# A minibinder interface on a Glaesserella parasuis recombinase

A loop histidine stood where the charged and hydrophobic parts of this site met, touched by both acidic and aromatic side chains of the starting design. The target was a tyrosine-type recombinase/integrase from Glaesserella parasuis, possibly a single domain of it, and the design was an 84-residue minibinder.

Target sequence: MSFPEYKTLCDYLKEHNLRYYFIVRFLGSTGARISELVKFTIQDLEKGYAECHSKGKFRRINIPQSLINESREFFQNHKKELFLNRYGAPISARGIAHNLKIYAEKYGIRKNVVHPHNFRHFFAIQFLKKNNNIALLADLLGHSNVNMTALYLRLSHSGQREAINNSVNW

Starting binder: DDDDEKSDKLEYEMFKSYYKISKKTGLSQEEILGALYIKGLKPGMSLAEIVKIFKKLDKLSKKDLKKLAKKGKKFMKENPKKFQ

The predicted pose of the binder on its target:
């Protein structure tokens, strides 16, 4: 996914479907997998990160402060999950993937571009352009099994959050 | 999920190749990014396509990698808008 494609999708969704606007904004700005995103809560938004557990390990998914500020009003009446379907139930990852293809076709974007992992990869590529700390990116994506710490000093949680807030400007 | 596993494998291969190049050459992250651009990195590429470029760099000698990195760093400095 190119930045113009991401921007076109965001611009159209902001005007026509604010729920999906924020789904796309979060996917492209946090590096979350779609299966992780659907579990985000109002408490996560308030503290600025979500914790995700996989195979006895966990990582923090940082939410950029600018995105928290932008989205606060939209989520102000949510009690638990950030992302709900039209029935008020937690939205499914499959439902998001399906609807993203529909919106892509409607807006003249190739539907294969909006495959959910392409937003995570878009985040990774944009982050690398803005912040040249590849070891930090590996940690942000949950790849602690790569031996990057032999090359680079690993940041604390607060250091990672600061780097996210300073680097994510899209 | 099979899609998550495939995505994780591509990401791992990217970081593994980066690590090998960095250790072989001592190049900075900016210098390695420059070498990627000379070898065909473009906006909107998929991670699978980017990993293929990394694998091409991984096959090059330390001398050739440093040469590409110097050329790429100069190009990026002269054309900053092309990397946004």
């Amino acid at each position: 996914m190119s930045f113009p494609e991401y921007k076109t999708l965001c611009d159209y969704l902001k005007e026509h479907n604010l729920r999906y606007y924020f789904i796309v904004r979060f996917l492209g700005s946090t590096g979350a997998r779609i299966s992780e995103l659907v579990k985000f809560t109002i408490q996560d938004l308030e503290k600025g990160y979500a914790e995700c557990h996989s195979k006895g390990k966990f990582r923090r998914i940082n939410i950029p402060q600018s995105l928290i500020n932008e989205s606060r009003e939209f989520f102000q009446n949510h009690k638990k999950e950030l992302f709900l379907n039209r029935y008020g139930a937690p939205i499914s990852a499959r439902g998001i993937a399906h609807n993203l293809k529909i919106y892509a076709e409607k807006y003249g974007i190739r539907k294969n571009v909006v495959h959910p992992h392409n937003f995570r990869h878009f985040f990774a590529i944009q982050f690398l352009k803005k912040n040249n700390n590849i070891a930090l990116l590996a940690d942000l994506l949950g790849h602690s099994n790569v031996n990057m710490t032999a090359l680079y000093l690993r940041l604390s949680h607060s250091g990672q959050r600061e780097a996210i807030n300073n680097s994510v400007n899209w | 999920d099979d899609d998550d596993e495939k995505s994780d494998k591509l990401e791992y291969e990217m970081f593994k190749s980066y690590y090998k190049i960095s250790k072989k050459t001592g190049l900075s992250q900016e210098e390695i990014l420059g070498a990627l651009y000379i070898k065909g990195l473009k906006p909107g590429m998929s991670l699978a396509e980017i990993v293929k470029i990394f694998k091409k760099l991984d096959k090059l000698s330390k001398k050739d990698l440093k040469k590409l990195a110097k050329k790429g760093k100069k190009f990026m400095k002269e054309n900053p808008k092309k990397f946004q």

All structures and binding effects were computed, and none was tested by experiment.

Binder helix 1 lay across that histidine, His143, while helices 2 and 3 met the target between His121 and Ile134. Each mutant was compared with its parent, the best design up to that point. All substitutions were in the binder.

## The flanks at target Tyr152 and Leu128

Ser22→Leu lowered predicted affinity and was not kept. The helix 1 serine had only grazed target Leu151 and Tyr152. The mutant could not be placed reliably on the target, so contacts did not explain the decline.

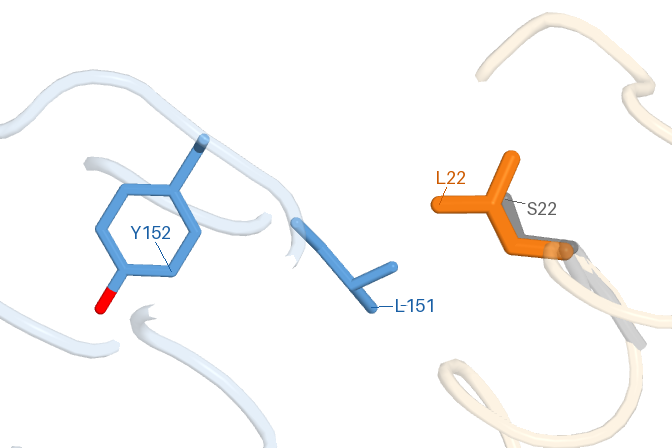
Ser22→Leu near target Leu151 and Tyr152, with the old side chain gray, the new one orange and target residues blue. Each close-up shows one of several predicted models, with close polar atoms joined by dashes; the text goes by what most predictions agree on, which may be fewer bonds.

Leu33→Phe raised predicted affinity, and this mutant became the parent. On helix 2, leucine had made no lasting target contact, whereas phenylalanine rested against target Leu128. The larger ring probably reached nonpolar surface that leucine could not.

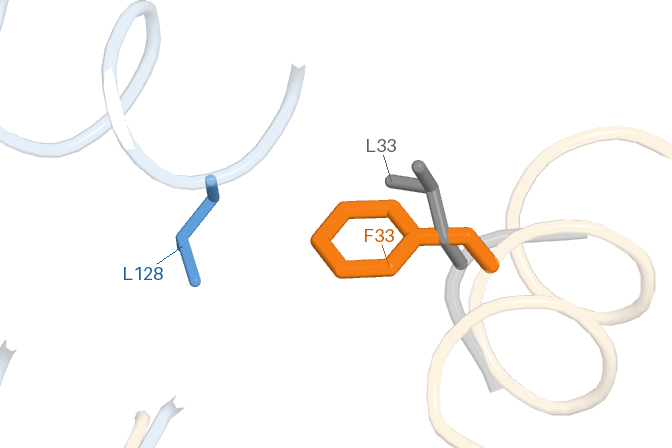
Leu33→Phe beside target Leu128.

## The hydrophobic face of helix 1

Tyr12→Phe scored far below the parent. Tyrosine had leaned on target Val146, and the mutant yielded no dependable pose. That contact did not explain why removing a hydroxyl cost so much.

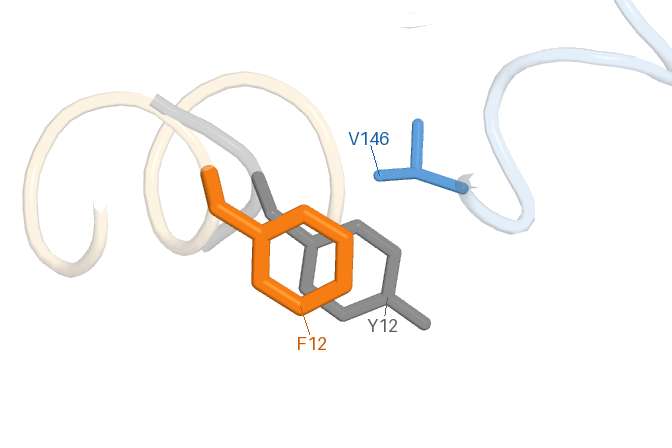
Tyr12→Phe beside target Val146.

With Phe15→Asn, predicted affinity fell sharply. The ring had nestled among target Ile134, Leu137, Ala138, Leu141, His143 and Met148, and without it the binder's placement became uncertain. A small polar amide was presumably a poor filling for this largely hydrophobic pocket.

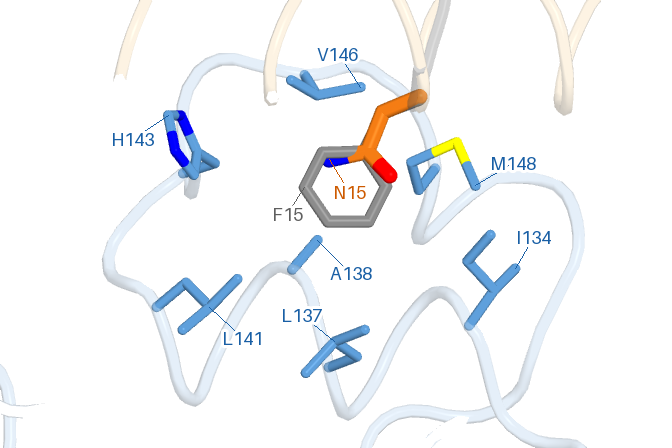
Phe15→Asn laid onto the parent's pose, among target Ile134, Leu137, Ala138, Leu141, His143, Val146 and Met148.

Ser22→Leu/Ile53→Val greatly increased predicted affinity, and both substitutions were carried forward. Where serine had brushed target Tyr152, leucine packed against Leu151 and Tyr152. Position 53, on helix 3, had no persistent target contact before or after. Target Asn132 gained hydrogen bonds from binder Tyr18 and the Leu27 backbone, while losing one from Gln29. Leucine suited its nonpolar neighbors, but it had underperformed in the starting design, so any benefit may have depended on Val53, Phe33 or both.

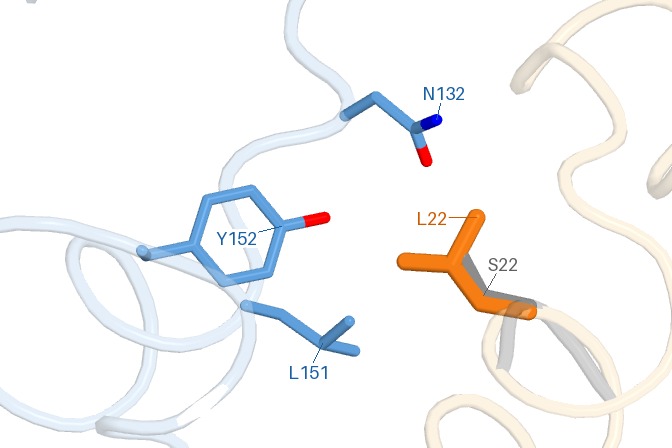
Ser22→Leu near target Asn132, Leu151 and Tyr152, with the old binder laid onto the new pose.

## Aromatic contacts on helices 1 and 2

Tyr12→Phe/Phe33→Tyr heavily underperformed the new parent in silico. Position 12 kept target Val146 but lost Asn145, and position 33 kept target Lys129 but lost Ile125 and Leu128. A hydroxyl may have been unwelcome against those last aliphatic side chains, although this mutant alone could not separate the substitutions.

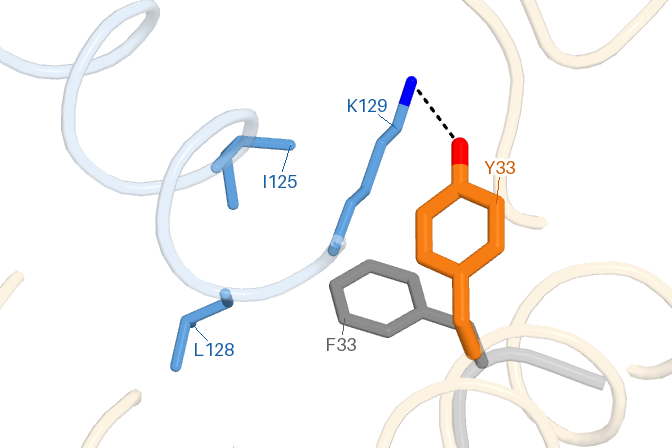
Phe33→Tyr beside target Ile125, Leu128 and Lys129.

Tyr19→Asp caused a large decrease in predicted affinity. The helix 1 tyrosine had covered target Met148 and Leu151, while aspartate held no stable contact, probably being too short and too polar for that patch. The bonds from binder Tyr18 and Leu27 to target Asn132 also disappeared.

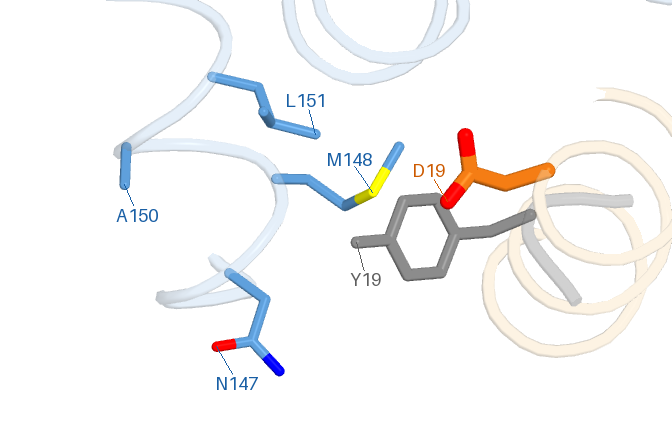
Tyr19→Asp near target Asn147, Met148, Ala150 and Leu151.

## Around the target's His143 loop

Asp8→Glu left predicted affinity essentially unchanged, and the parent stayed. Either acid on helix 1 formed a salt bridge with target Arg33 and lay against His143, suggesting that this spot could accommodate an extra methylene.

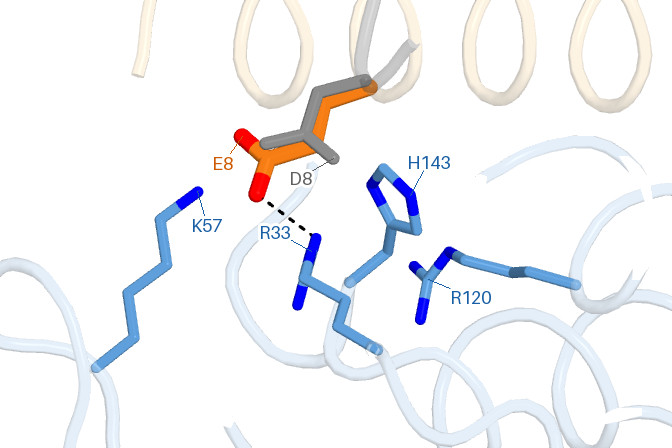
Asp8→Glu with target Arg33, Lys57, Arg120 and His143.

Tyr12→Phe, now made alone on the parent carrying Leu22 and Val53, scored about level with it and was not adopted. The ring again kept target Val146 and lost Asn145. The hydroxyl thus seemed dispensable here, despite the steep loss on an earlier parent. This also implicated Tyr33, alone or combined with Phe12, in that double mutant's decline.

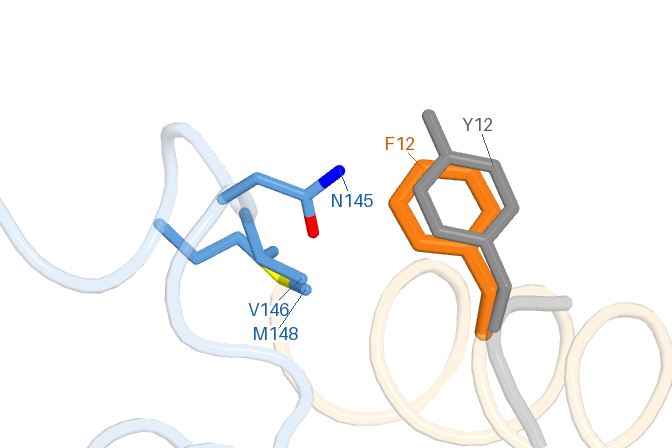
Tyr12→Phe near target Asn145, Val146 and Met148.

## The binder's loops

Predicted affinity dropped steeply with Leu27→Ala/Gly44→Arg. Position 27 lost its backbone hydrogen bond to target Asn132 and now only skimmed that residue. Gly44 had been in glancing contact with target Met1, Ser2 and Glu5; arginine formed a salt bridge with Glu5 but also approached target Arg110. Charge repulsion, the lost bond or a change in loop shape could each have contributed.

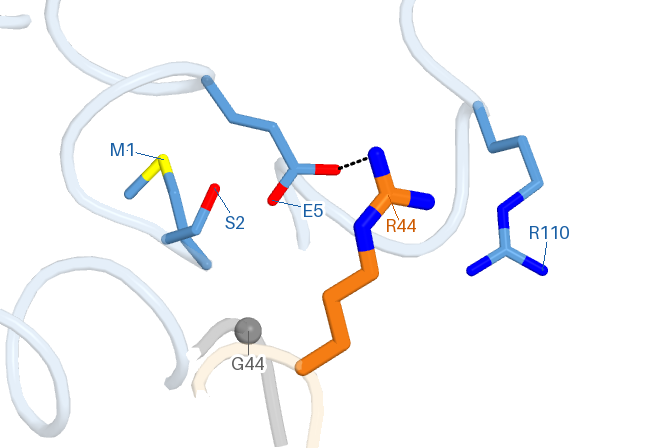
Gly44→Arg with target Met1, Ser2, Glu5 and Arg110.

## The surface around target Asn132 and Leu151

Leu22→Met scored below the parent. Methionine retained target Tyr152 but gave up Leu151, and the binder's Leu27 backbone released target Asn132. The flexible, unbranched chain apparently fitted this patch less well than leucine.

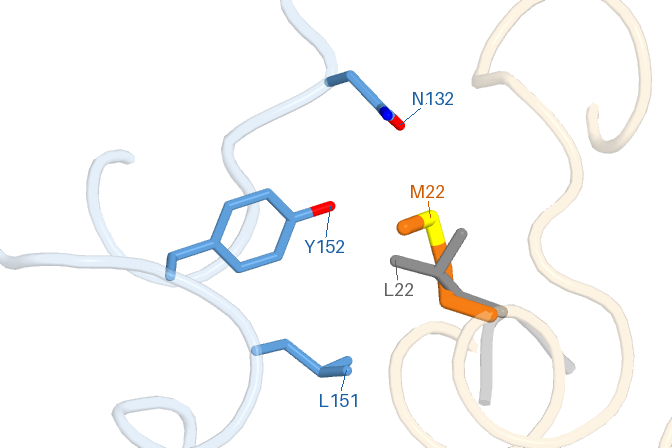
Leu22→Met near target Asn132, Leu151 and Tyr152.

Tyr19→Glu sharply reduced predicted affinity. Of the tyrosine's target partners, glutamate reached Met148 but not Leu151, and the bonds to Asn132 were lost as they had been with aspartate. Together, the two acids suggested that a carboxylate of either length could not replace a broad ring on this surface.

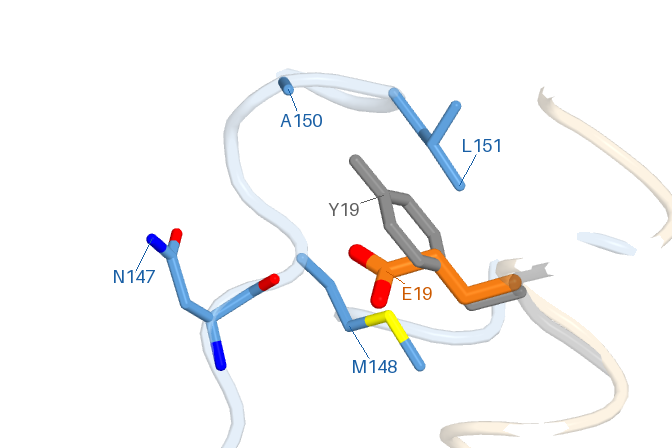
Tyr19→Glu near target Asn147, Met148, Ala150 and Leu151.

Tyr18→Phe roughly matched the parent in silico, so tyrosine remained. The helix 1 ring still lay against target Leu128 and Ile134, and packing on Asn132 replaced the hydrogen bond to it. The ring probably mattered more than its hydroxyl.

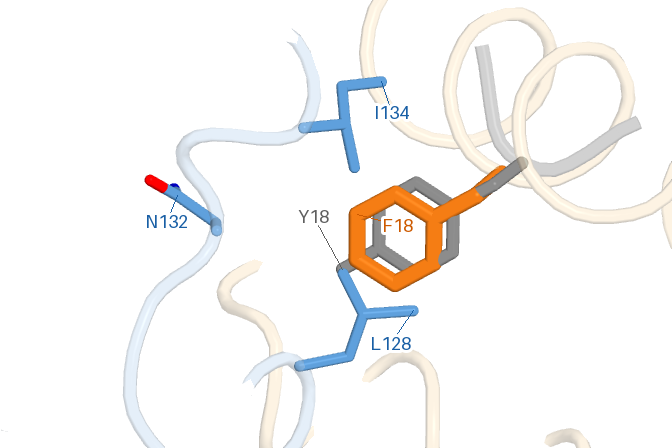
Tyr18→Phe among target Leu128, Asn132 and Ile134.

Leu22→Ile scored far below the parent. Leucine had spanned target Leu151 and Tyr152, but its isomer gave no trustworthy model of the complex. Branching next to the backbone may have suited the helix or the patch poorly; hydrophobicity alone did not appear sufficient.

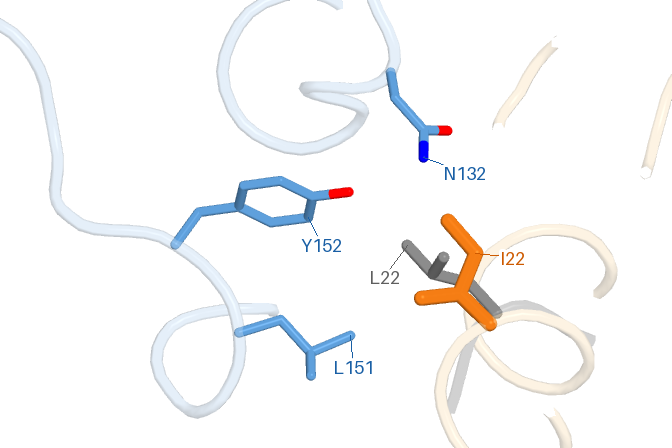
Leu22→Ile laid onto the parent's pose, near target Asn132, Leu151 and Tyr152.

## The target helix bearing Arg120 and Ile125

With Phe54→Met, predicted affinity rose greatly, and the mutant became the parent. The helix 3 phenylalanine had made no sustained target contact, and methionine only just reached target Ile125. So light a touch did not explain the gain, though better packing within the binder was a possibility.

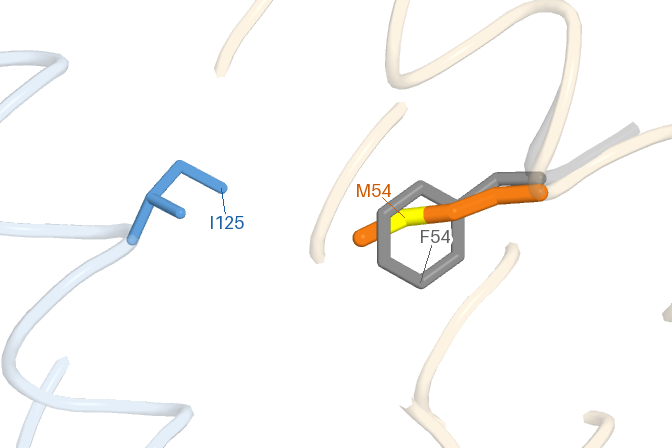
Phe54→Met near target Ile125.

Glu11→Gln underperformed that parent in silico by a wide margin. The helix 1 glutamate had sat against target Arg120, His121 and His143, forming a salt bridge with the arginine and hydrogen bonds with the histidines. With glutamine, no convincing pose emerged. Since the side chains are similar in size, the loss of the charged carboxylate was the likeliest cause.

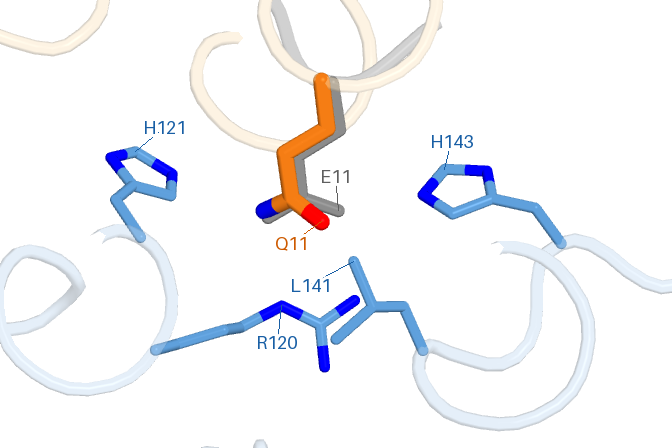
Glu11→Gln laid onto the parent's pose, with target Arg120, His121, Leu141 and His143.

## The whole interface

The best design carried Ser22→Leu/Leu33→Phe/Ile53→Val/Phe54→Met. It far outperformed the starting binder in silico, and its interface was modeled with confidence.

Final binder: DDDDEKSDKLEYEMFKSYYKILKKTGLSQEEIFGALYIKGLKPGMSLAEIVKVMKKLDKLSKKDLKKLAKKGKKFMKENPKKFQ

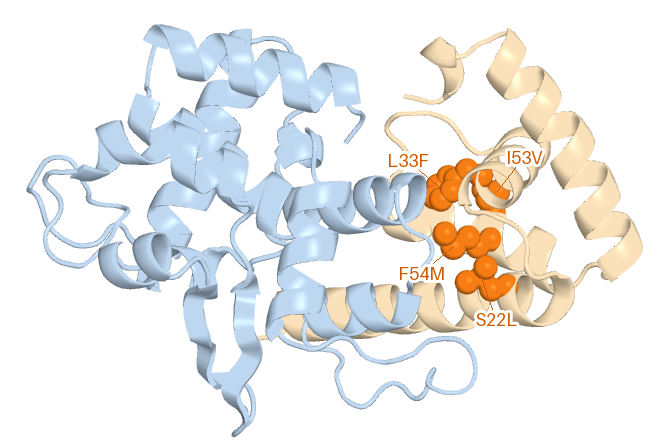
The final complex, with the target pale blue, the binder pale orange and side chains that differ from the start as orange spheres.

The predictions favored a main helix that was acidic near its start and hydrophobic farther along. Binder position 11 was best served by glutamate, facing target Arg120, His121 and His143, while position 8 accepted either acid against target Arg33. Beyond these, the models preferred binder Phe15 in the pocket around target Leu137 and Leu141, Tyr19 over target Leu151, and either tyrosine or phenylalanine at position 18. Tyrosine was the safer ring at position 12.

At the flanks, the predictions favored binder Phe33 against target Leu128 and, with Phe33 and Val53 present, Leu22 against target Leu151 and Tyr152. Binder Met54 was preferred despite little direct contact. The models argued against amides at binder positions 11 and 15, acids at 19, and methionine or isoleucine at 22. They also disfavored pairing Ala27 with Arg44 and, less certainly, adding a hydroxyl to the ring at 33.